The binder covered a largely hydrophobic surface of its target, a DinB family protein. A loop bearing leucine and phenylalanine formed one part of this surface, and a helix with nonpolar side chains flanked by polar ones formed the other. All structures and binding outcomes described here were computed, not measured.

Target sequence: MQPLVAYNVSVLEKIDQVLLQLSDEEMARPSDLLFGSSVGQHFRHILEFYECLLAHVREGSFSYDRRQRNLLIETEVTAARASAVRSISLLNELREDKVLAMESELPDTPDMSSQMTTLKRELAYLADHGVHHLAMIRIALEQELKHVSFPDHLGVAASTRNFRQR

Starting minibinder, 81 residues: SDDFDISDLSEEELEAILDLMMKVAELFIEFLETGDSKGYAEKLRELVKEFIKEHGDEAYEKFKKVFEMPVDDLLDYVANQ

The two are predicted to dock like this:
């Protein structure tokens, strides 16, 4: 449990380090390298998945498809940073694994599918999800904003990094 | 996205879009292995340029919508076709 908590905290801390270097305009700017999306949209996607899972651990049921959206996170650096800090605080309160019900939308019906998962499984998913979005953010920022400095290993999966360091 | 309906794609459009997605995924994996964001950006721009030349701007706008879909939703749709 604790290694996955620490890993997810490190992902959010790296997000915060990058956010500190951006203006709101740079957050909102469309990028062709992101197929017209902004880095802010990618940050919001990561942060809202964390908020969704962590807000519902106690209840035992959640849905990424029905996650609360806050568009300020995609355009305001301070809003995105507040979200990251709040999720770090909640992550540091976790102690034990827990079974969760994940609800998902189905095509062509209002019915939801429900499947059982665990908090540990979802934390592993969120870390991988965050690293992949961060890799796309890194590409766009490196090509378009040369003043941004990236923390080591930002956007590169742990297995890829370990391979390179052999 | 909320407004996009993948069932509006023709079979030919879906095949072209899935092919572009695979090529983009290959470039992204190469970036994860090399760290070469400049090489990624150059190759991606060329892939998009060639896609638009072959299939038009409308098909590229549809690609952008498919790219935003949750992966599980896309895989479920493709499996049922």

At the start, binder Phe28, Phe31 and Tyr40 lay against the target helix around Ile139. Binder Val24, Leu44, Tyr60, Phe63, Lys64 and Phe67 gathered around Phe35 of the target loop. Each variant was made from the running best and compared with it.

## Variant 1: Val71→Lys

Val71→Lys, in the binder loop between helices 3 and 4, was predicted to strengthen binding and was carried forward. Neither side chain made a steady contact with the target, so direct interactions did not explain the gain. A flexible, charged residue may have suited this loop better than a branched, hydrophobic one.

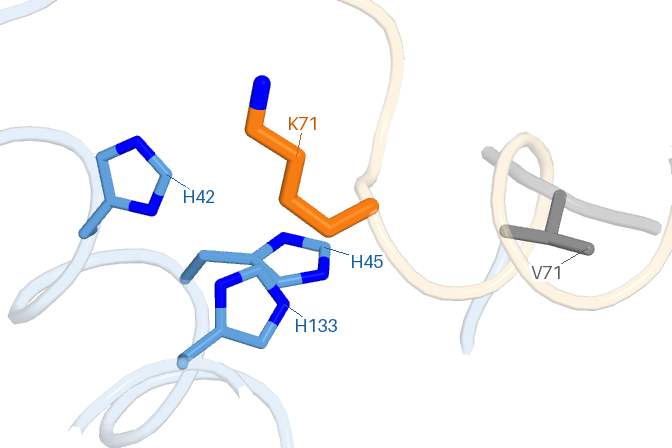
Val71→Lys, with the old binder laid onto the new pose, showing the old side chain in gray, the new one in orange and target His42, His45 and His133 in blue. Dashes in these pictures mark polar contacts in a single prediction; a bond that most other predictions lack is treated as absent in the text.

## Variant 2: Asp73→Tyr

With Asp73→Tyr in helix 4, the design was expected to be a stronger binder, and it became the running best. Position 73 had no lasting target contact before or after, but neighboring Asp72 now rested against target His45 and gained hydrogen bonds to His45 and His129. The benefit was probably indirect: replacing an adjacent negative charge may have helped Asp72 settle among the histidines.

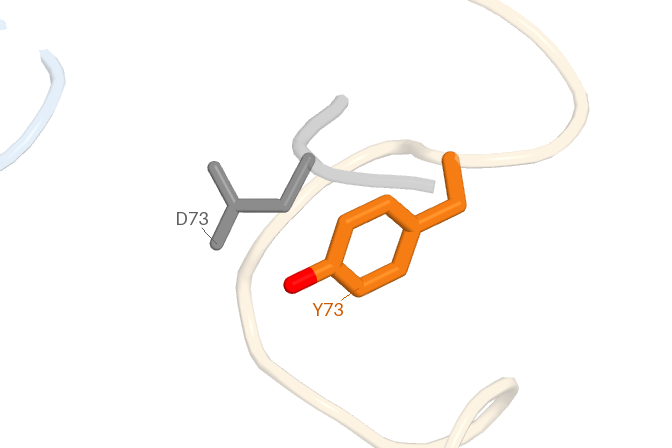
Asp73→Tyr, with the old binder superimposed on the new pose and no target residue near enough to draw.

## Variant 3: Leu74→Met

Leu74→Met in binder helix 4 was computed to be neutral, so leucine stayed. Leucine had only grazed target Met136, whereas methionine lay against it. Both are nonpolar and similar in size, and the fuller contact brought no evident advantage.

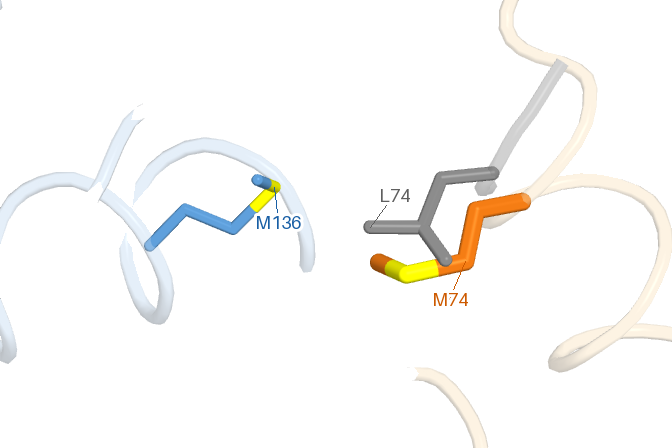
Leu74→Met beside target Met136.

## Variant 4: Phe63→Tyr

Phe63→Tyr in binder helix 3 was predicted to weaken binding greatly and was discarded. Either ring met target Phe35, but the binder shifted. Its Phe31 left target Ala135 and its Asp72 left target His45, while helix 4 came against target Pro107. The added hydroxyl may have been hard to accommodate in the nonpolar pocket around Phe35.

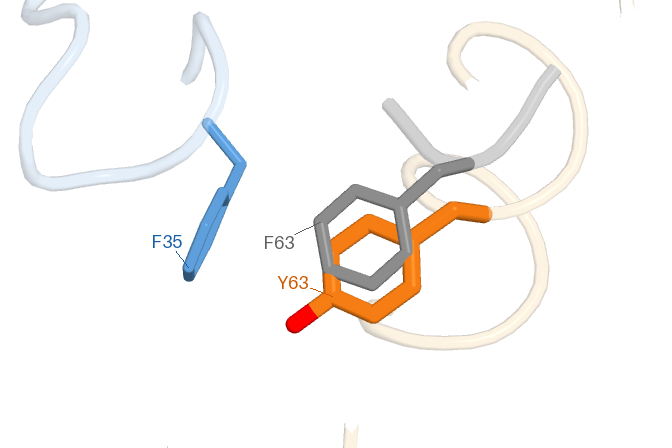
Phe63→Tyr beside target Phe35.

## Variant 5: Val78→His

Val78→His in binder helix 4 was computed to be unfavorable and was not kept. Valine had brushed target His132, and the new histidine found no steady partner. The binder moved, and its Asp72 lost contact with target His45 and hydrogen bonds to His129 and His133. The larger, more polar side chain seemed to act by unsettling interactions elsewhere.

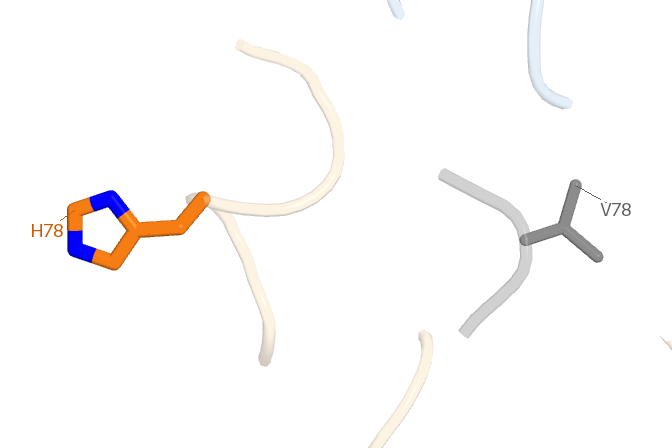
Val78→His, with the old binder laid onto the new pose and no target residue within drawing range.

## Variant 6: Glu68→Leu

Predicted binding was essentially unchanged by Glu68→Leu in binder helix 3, and glutamate was retained. Leucine turned a marginal contact with target Ser37 into a closer one. A small, polar serine offers little hydrophobic surface, which may be why nothing was gained.

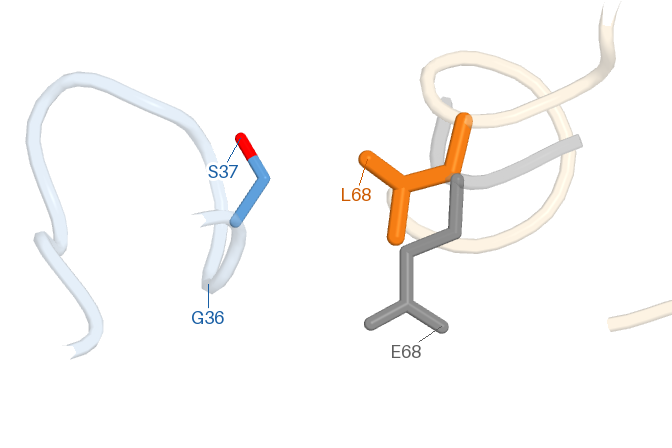
Glu68→Leu near target Gly36 and Ser37.

## Variant 7: Lys64→Met

The variant carrying Lys64→Met in helix 3 was expected to be a weaker binder and was set aside. Methionine lay against target Phe35 as lysine had, but the pose changed. Binder Arg45 gained a salt bridge to target Asp32 and contact with Leu33, and binder Tyr73 reached target Leu106. Meanwhile, binder Asp72 lost its hydrogen bonds to target His45 and His129, a loss that apparently outweighed the new interactions.

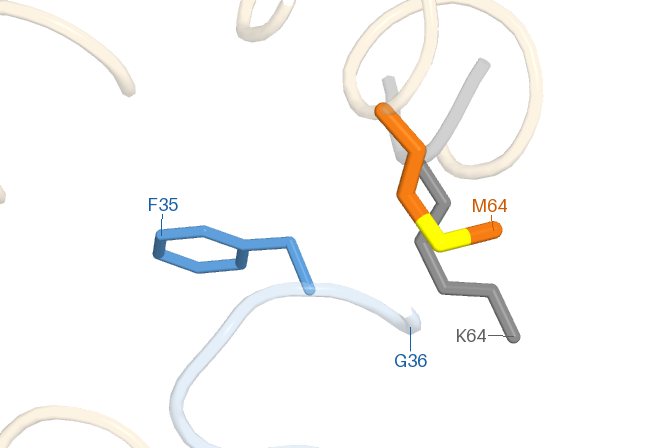
Lys64→Met beside target Phe35 and Gly36.

## Variant 8: Ala41→Asp

Ala41→Asp in binder helix 2 was computed to be strongly unfavorable, so alanine remained. Aspartate still touched target Leu33 and Gln143, but it put a charge beside a hydrophobic leucine where a methyl group had sufficed. This mismatch may have driven the accompanying shift, which brought binder Tyr73 and Asp76 onto target Pro107 and broke the hydrogen bonds from binder Asp72 to target His45 and His129.

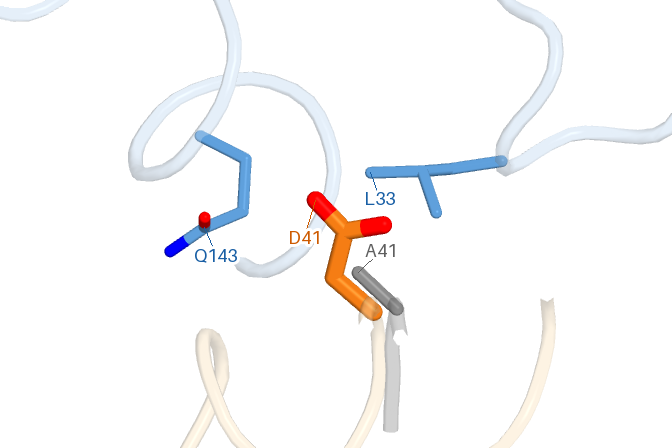
Ala41→Asp with target Leu33 and Gln143.

## Variant 9: Met22→Gly

Met22→Gly in binder helix 1 was predicted to leave binding about the same and was not adopted. Neither residue engaged the target consistently. Glycine generally destabilizes helices, but any such cost did not show in this comparison.

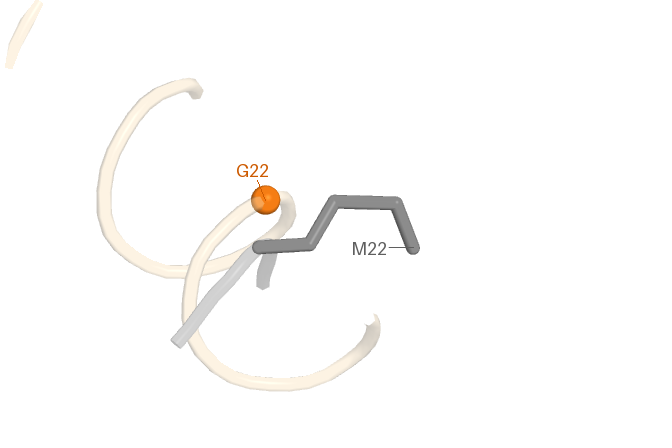
Met22→Gly, with no target residue close enough to draw.

## Variant 10: Lys71→Arg

The loop substitution Lys71→Arg gave a binder expected to be about as strong as the running best, which kept lysine. Like lysine, arginine formed no persistent target contact. The result fitted the idea that a long, positively charged side chain suited this position without needing a specific partner.

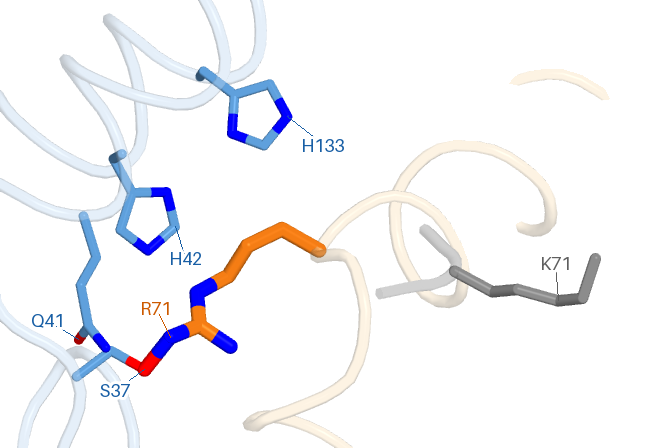
Lys71→Arg near target Ser37, Gln41, His42 and His133, with the old binder laid onto the new pose.

## Variant 11: Thr34→Glu

Thr34→Glu in binder helix 1 was computed to make little difference, and threonine stayed. Neither side chain held a contact with the target, so the added negative charge presumably had little to attract or repel there.

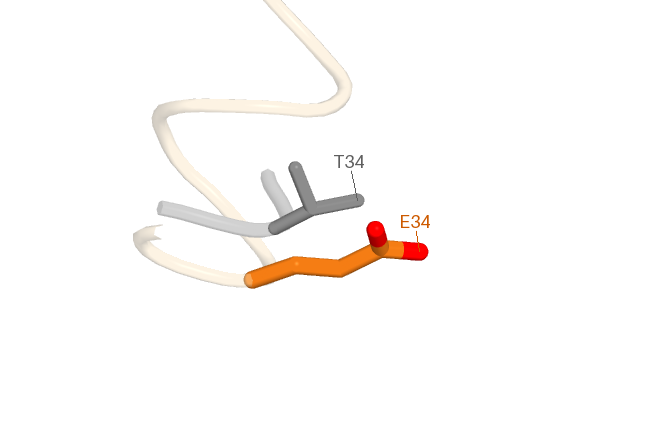
Thr34→Glu, with no target residue near enough to be shown.

## Variant 12: Lys71→Ile

Lys71→Ile in the binder loop was predicted to weaken binding sharply and was rejected. Unlike lysine, isoleucine settled against target His133, but the pose shifted and binder Ser37 lost its close packing with target Glu142. Together, the valine, lysine, arginine and isoleucine results suggested that β-branched, hydrophobic residues suited this loop poorly, even when they added a contact.

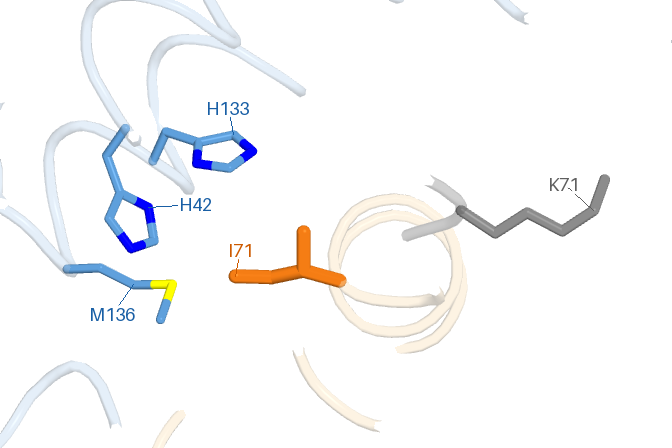
Lys71→Ile near target His42, His133 and Met136, with the old binder superimposed on the new pose.

## Variant 13: Arg45→Lys

No appreciable change in binding was predicted for Arg45→Lys in binder helix 2, so arginine was retained. Arg45 had touched target Leu33 in the starting design but had no steady contact in the running best. Lysine made none either and preserved the positive charge.

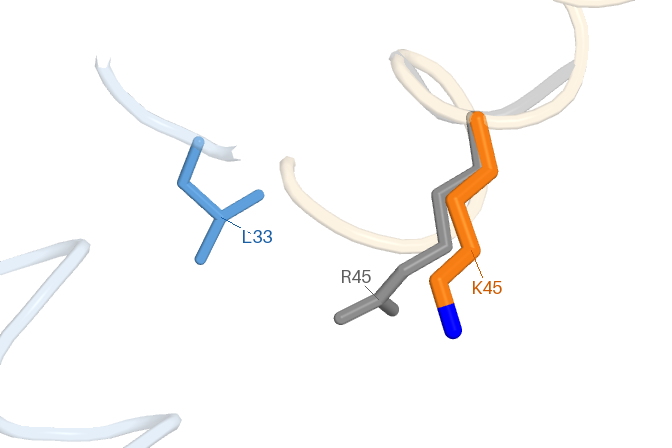
Arg45→Lys near target Leu33.

## Variant 14: Ser37→Arg

Ser37→Arg in binder helix 2 was computed to be highly unfavorable and was dropped. Serine had nestled against target Ile139 and Glu142 and formed hydrogen bonds to Glu142 and Gln143. With arginine, the binder could not be placed reliably, so its contacts were unknown. Although arginine can pair with glutamate, it was probably too large for the space that serine occupied.

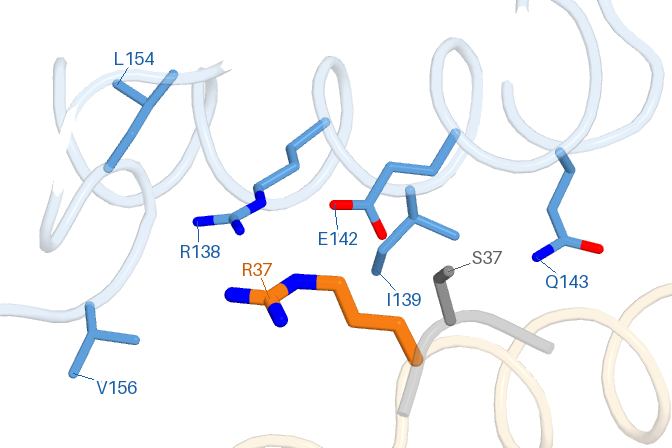
Binder Ser37→Arg among target Arg138, Ile139, Glu142, Gln143, Leu154 and Val156.

## Variant 15: Leu74→Gln

A weaker binder was expected from Leu74→Gln in helix 4, and leucine again stayed. The light contact with target Met136 disappeared, and binder Leu75 lost its contact with target His132. Since methionine had been tolerated, position 74 appeared to need a nonpolar side chain, perhaps to keep helix 4 seated.

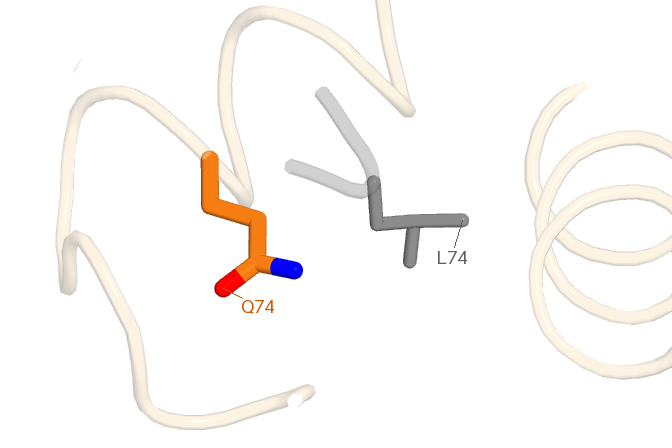
Leu74→Gln, with the old binder laid onto the new pose and no target residue close enough to show.

## Variant 16: Ala41→Lys

Ala41→Lys in binder helix 2 was predicted to weaken binding severely and was not carried forward. Alanine had fitted against target Leu33 and Gln143, whereas lysine yielded no trustworthy model of the complex. Larger residues of either charge had now fared badly here, which suggested limited room, an intolerance of charge, or both.

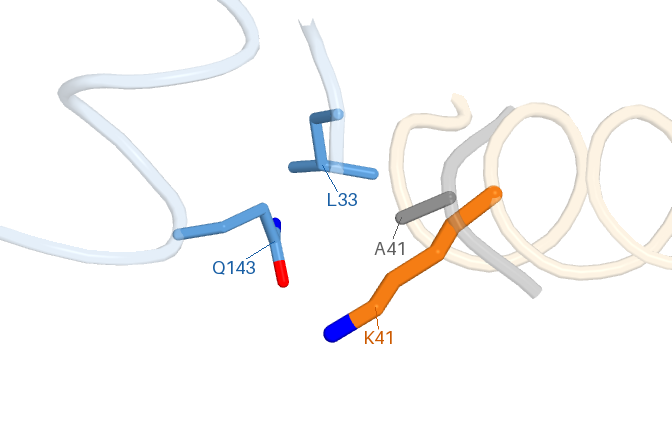
Ala41→Lys with target Leu33 and Gln143.

## Variant 17: Lys38→Ser

With Lys38→Ser in helix 2, the design was expected to be a much weaker binder, and lysine was kept. Lysine had only skimmed target Gln143, while serine formed a hydrogen bond to it. The contacts therefore did not explain the result, although serine's lower helix propensity or the lost charge may have contributed.

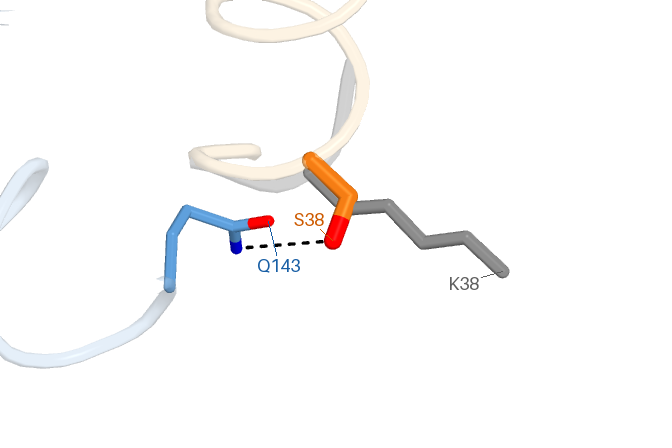
Lys38→Ser beside target Gln143.

## The resulting design

The overall best was variant 2, which combined Val71→Lys and Asp73→Tyr. It was expected to be a much stronger binder than the starting design, and its interface was modelled with confidence.

Final sequence: SDDFDISDLSEEELEAILDLMMKVAELFIEFLETGDSKGYAEKLRELVKEFIKEHGDEAYEKFKKVFEMPKDYLLDYVANQ

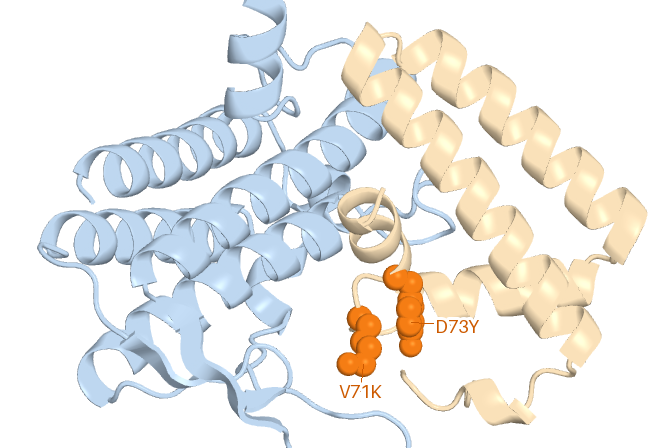
The whole final complex, with the target in pale blue, the binder in pale orange and the substituted Lys71 and Tyr73 side chains as orange spheres.

Against this target, the predictions favored a hydrophobic face supported by well-placed hydrogen bonds. Binder Val24, Leu44, Phe63, Lys64 and Phe67 enclosed target Phe35, while binder Phe28, Phe31, Leu32, Tyr40 and Leu75 covered the target helix from His132 to Ile139. Of these binder positions, only 63 and 64 were varied, and phenylalanine was preferred to tyrosine and lysine to methionine.

The polar interactions favored a small hydrogen-bonding residue at binder position 37, facing target Glu142 and Gln143, and an aspartate at binder position 72, reaching target His45, His129 and His133. Asp72 was never substituted, so its importance was inferred from the repeated loss of its contacts in unfavorable variants. Elsewhere in the binder, the predictions favored alanine at 41, lysine at 38, lysine or arginine at 71, tyrosine at 73, and leucine or methionine at 74.

They disfavored larger, charged residues at binder positions 37 and 41, serine at 38, β-branched hydrophobic residues at 71, glutamine at 74 and histidine at 78. They also disfavored new contacts gained at the cost of drawing Asp72 away from the target's histidines.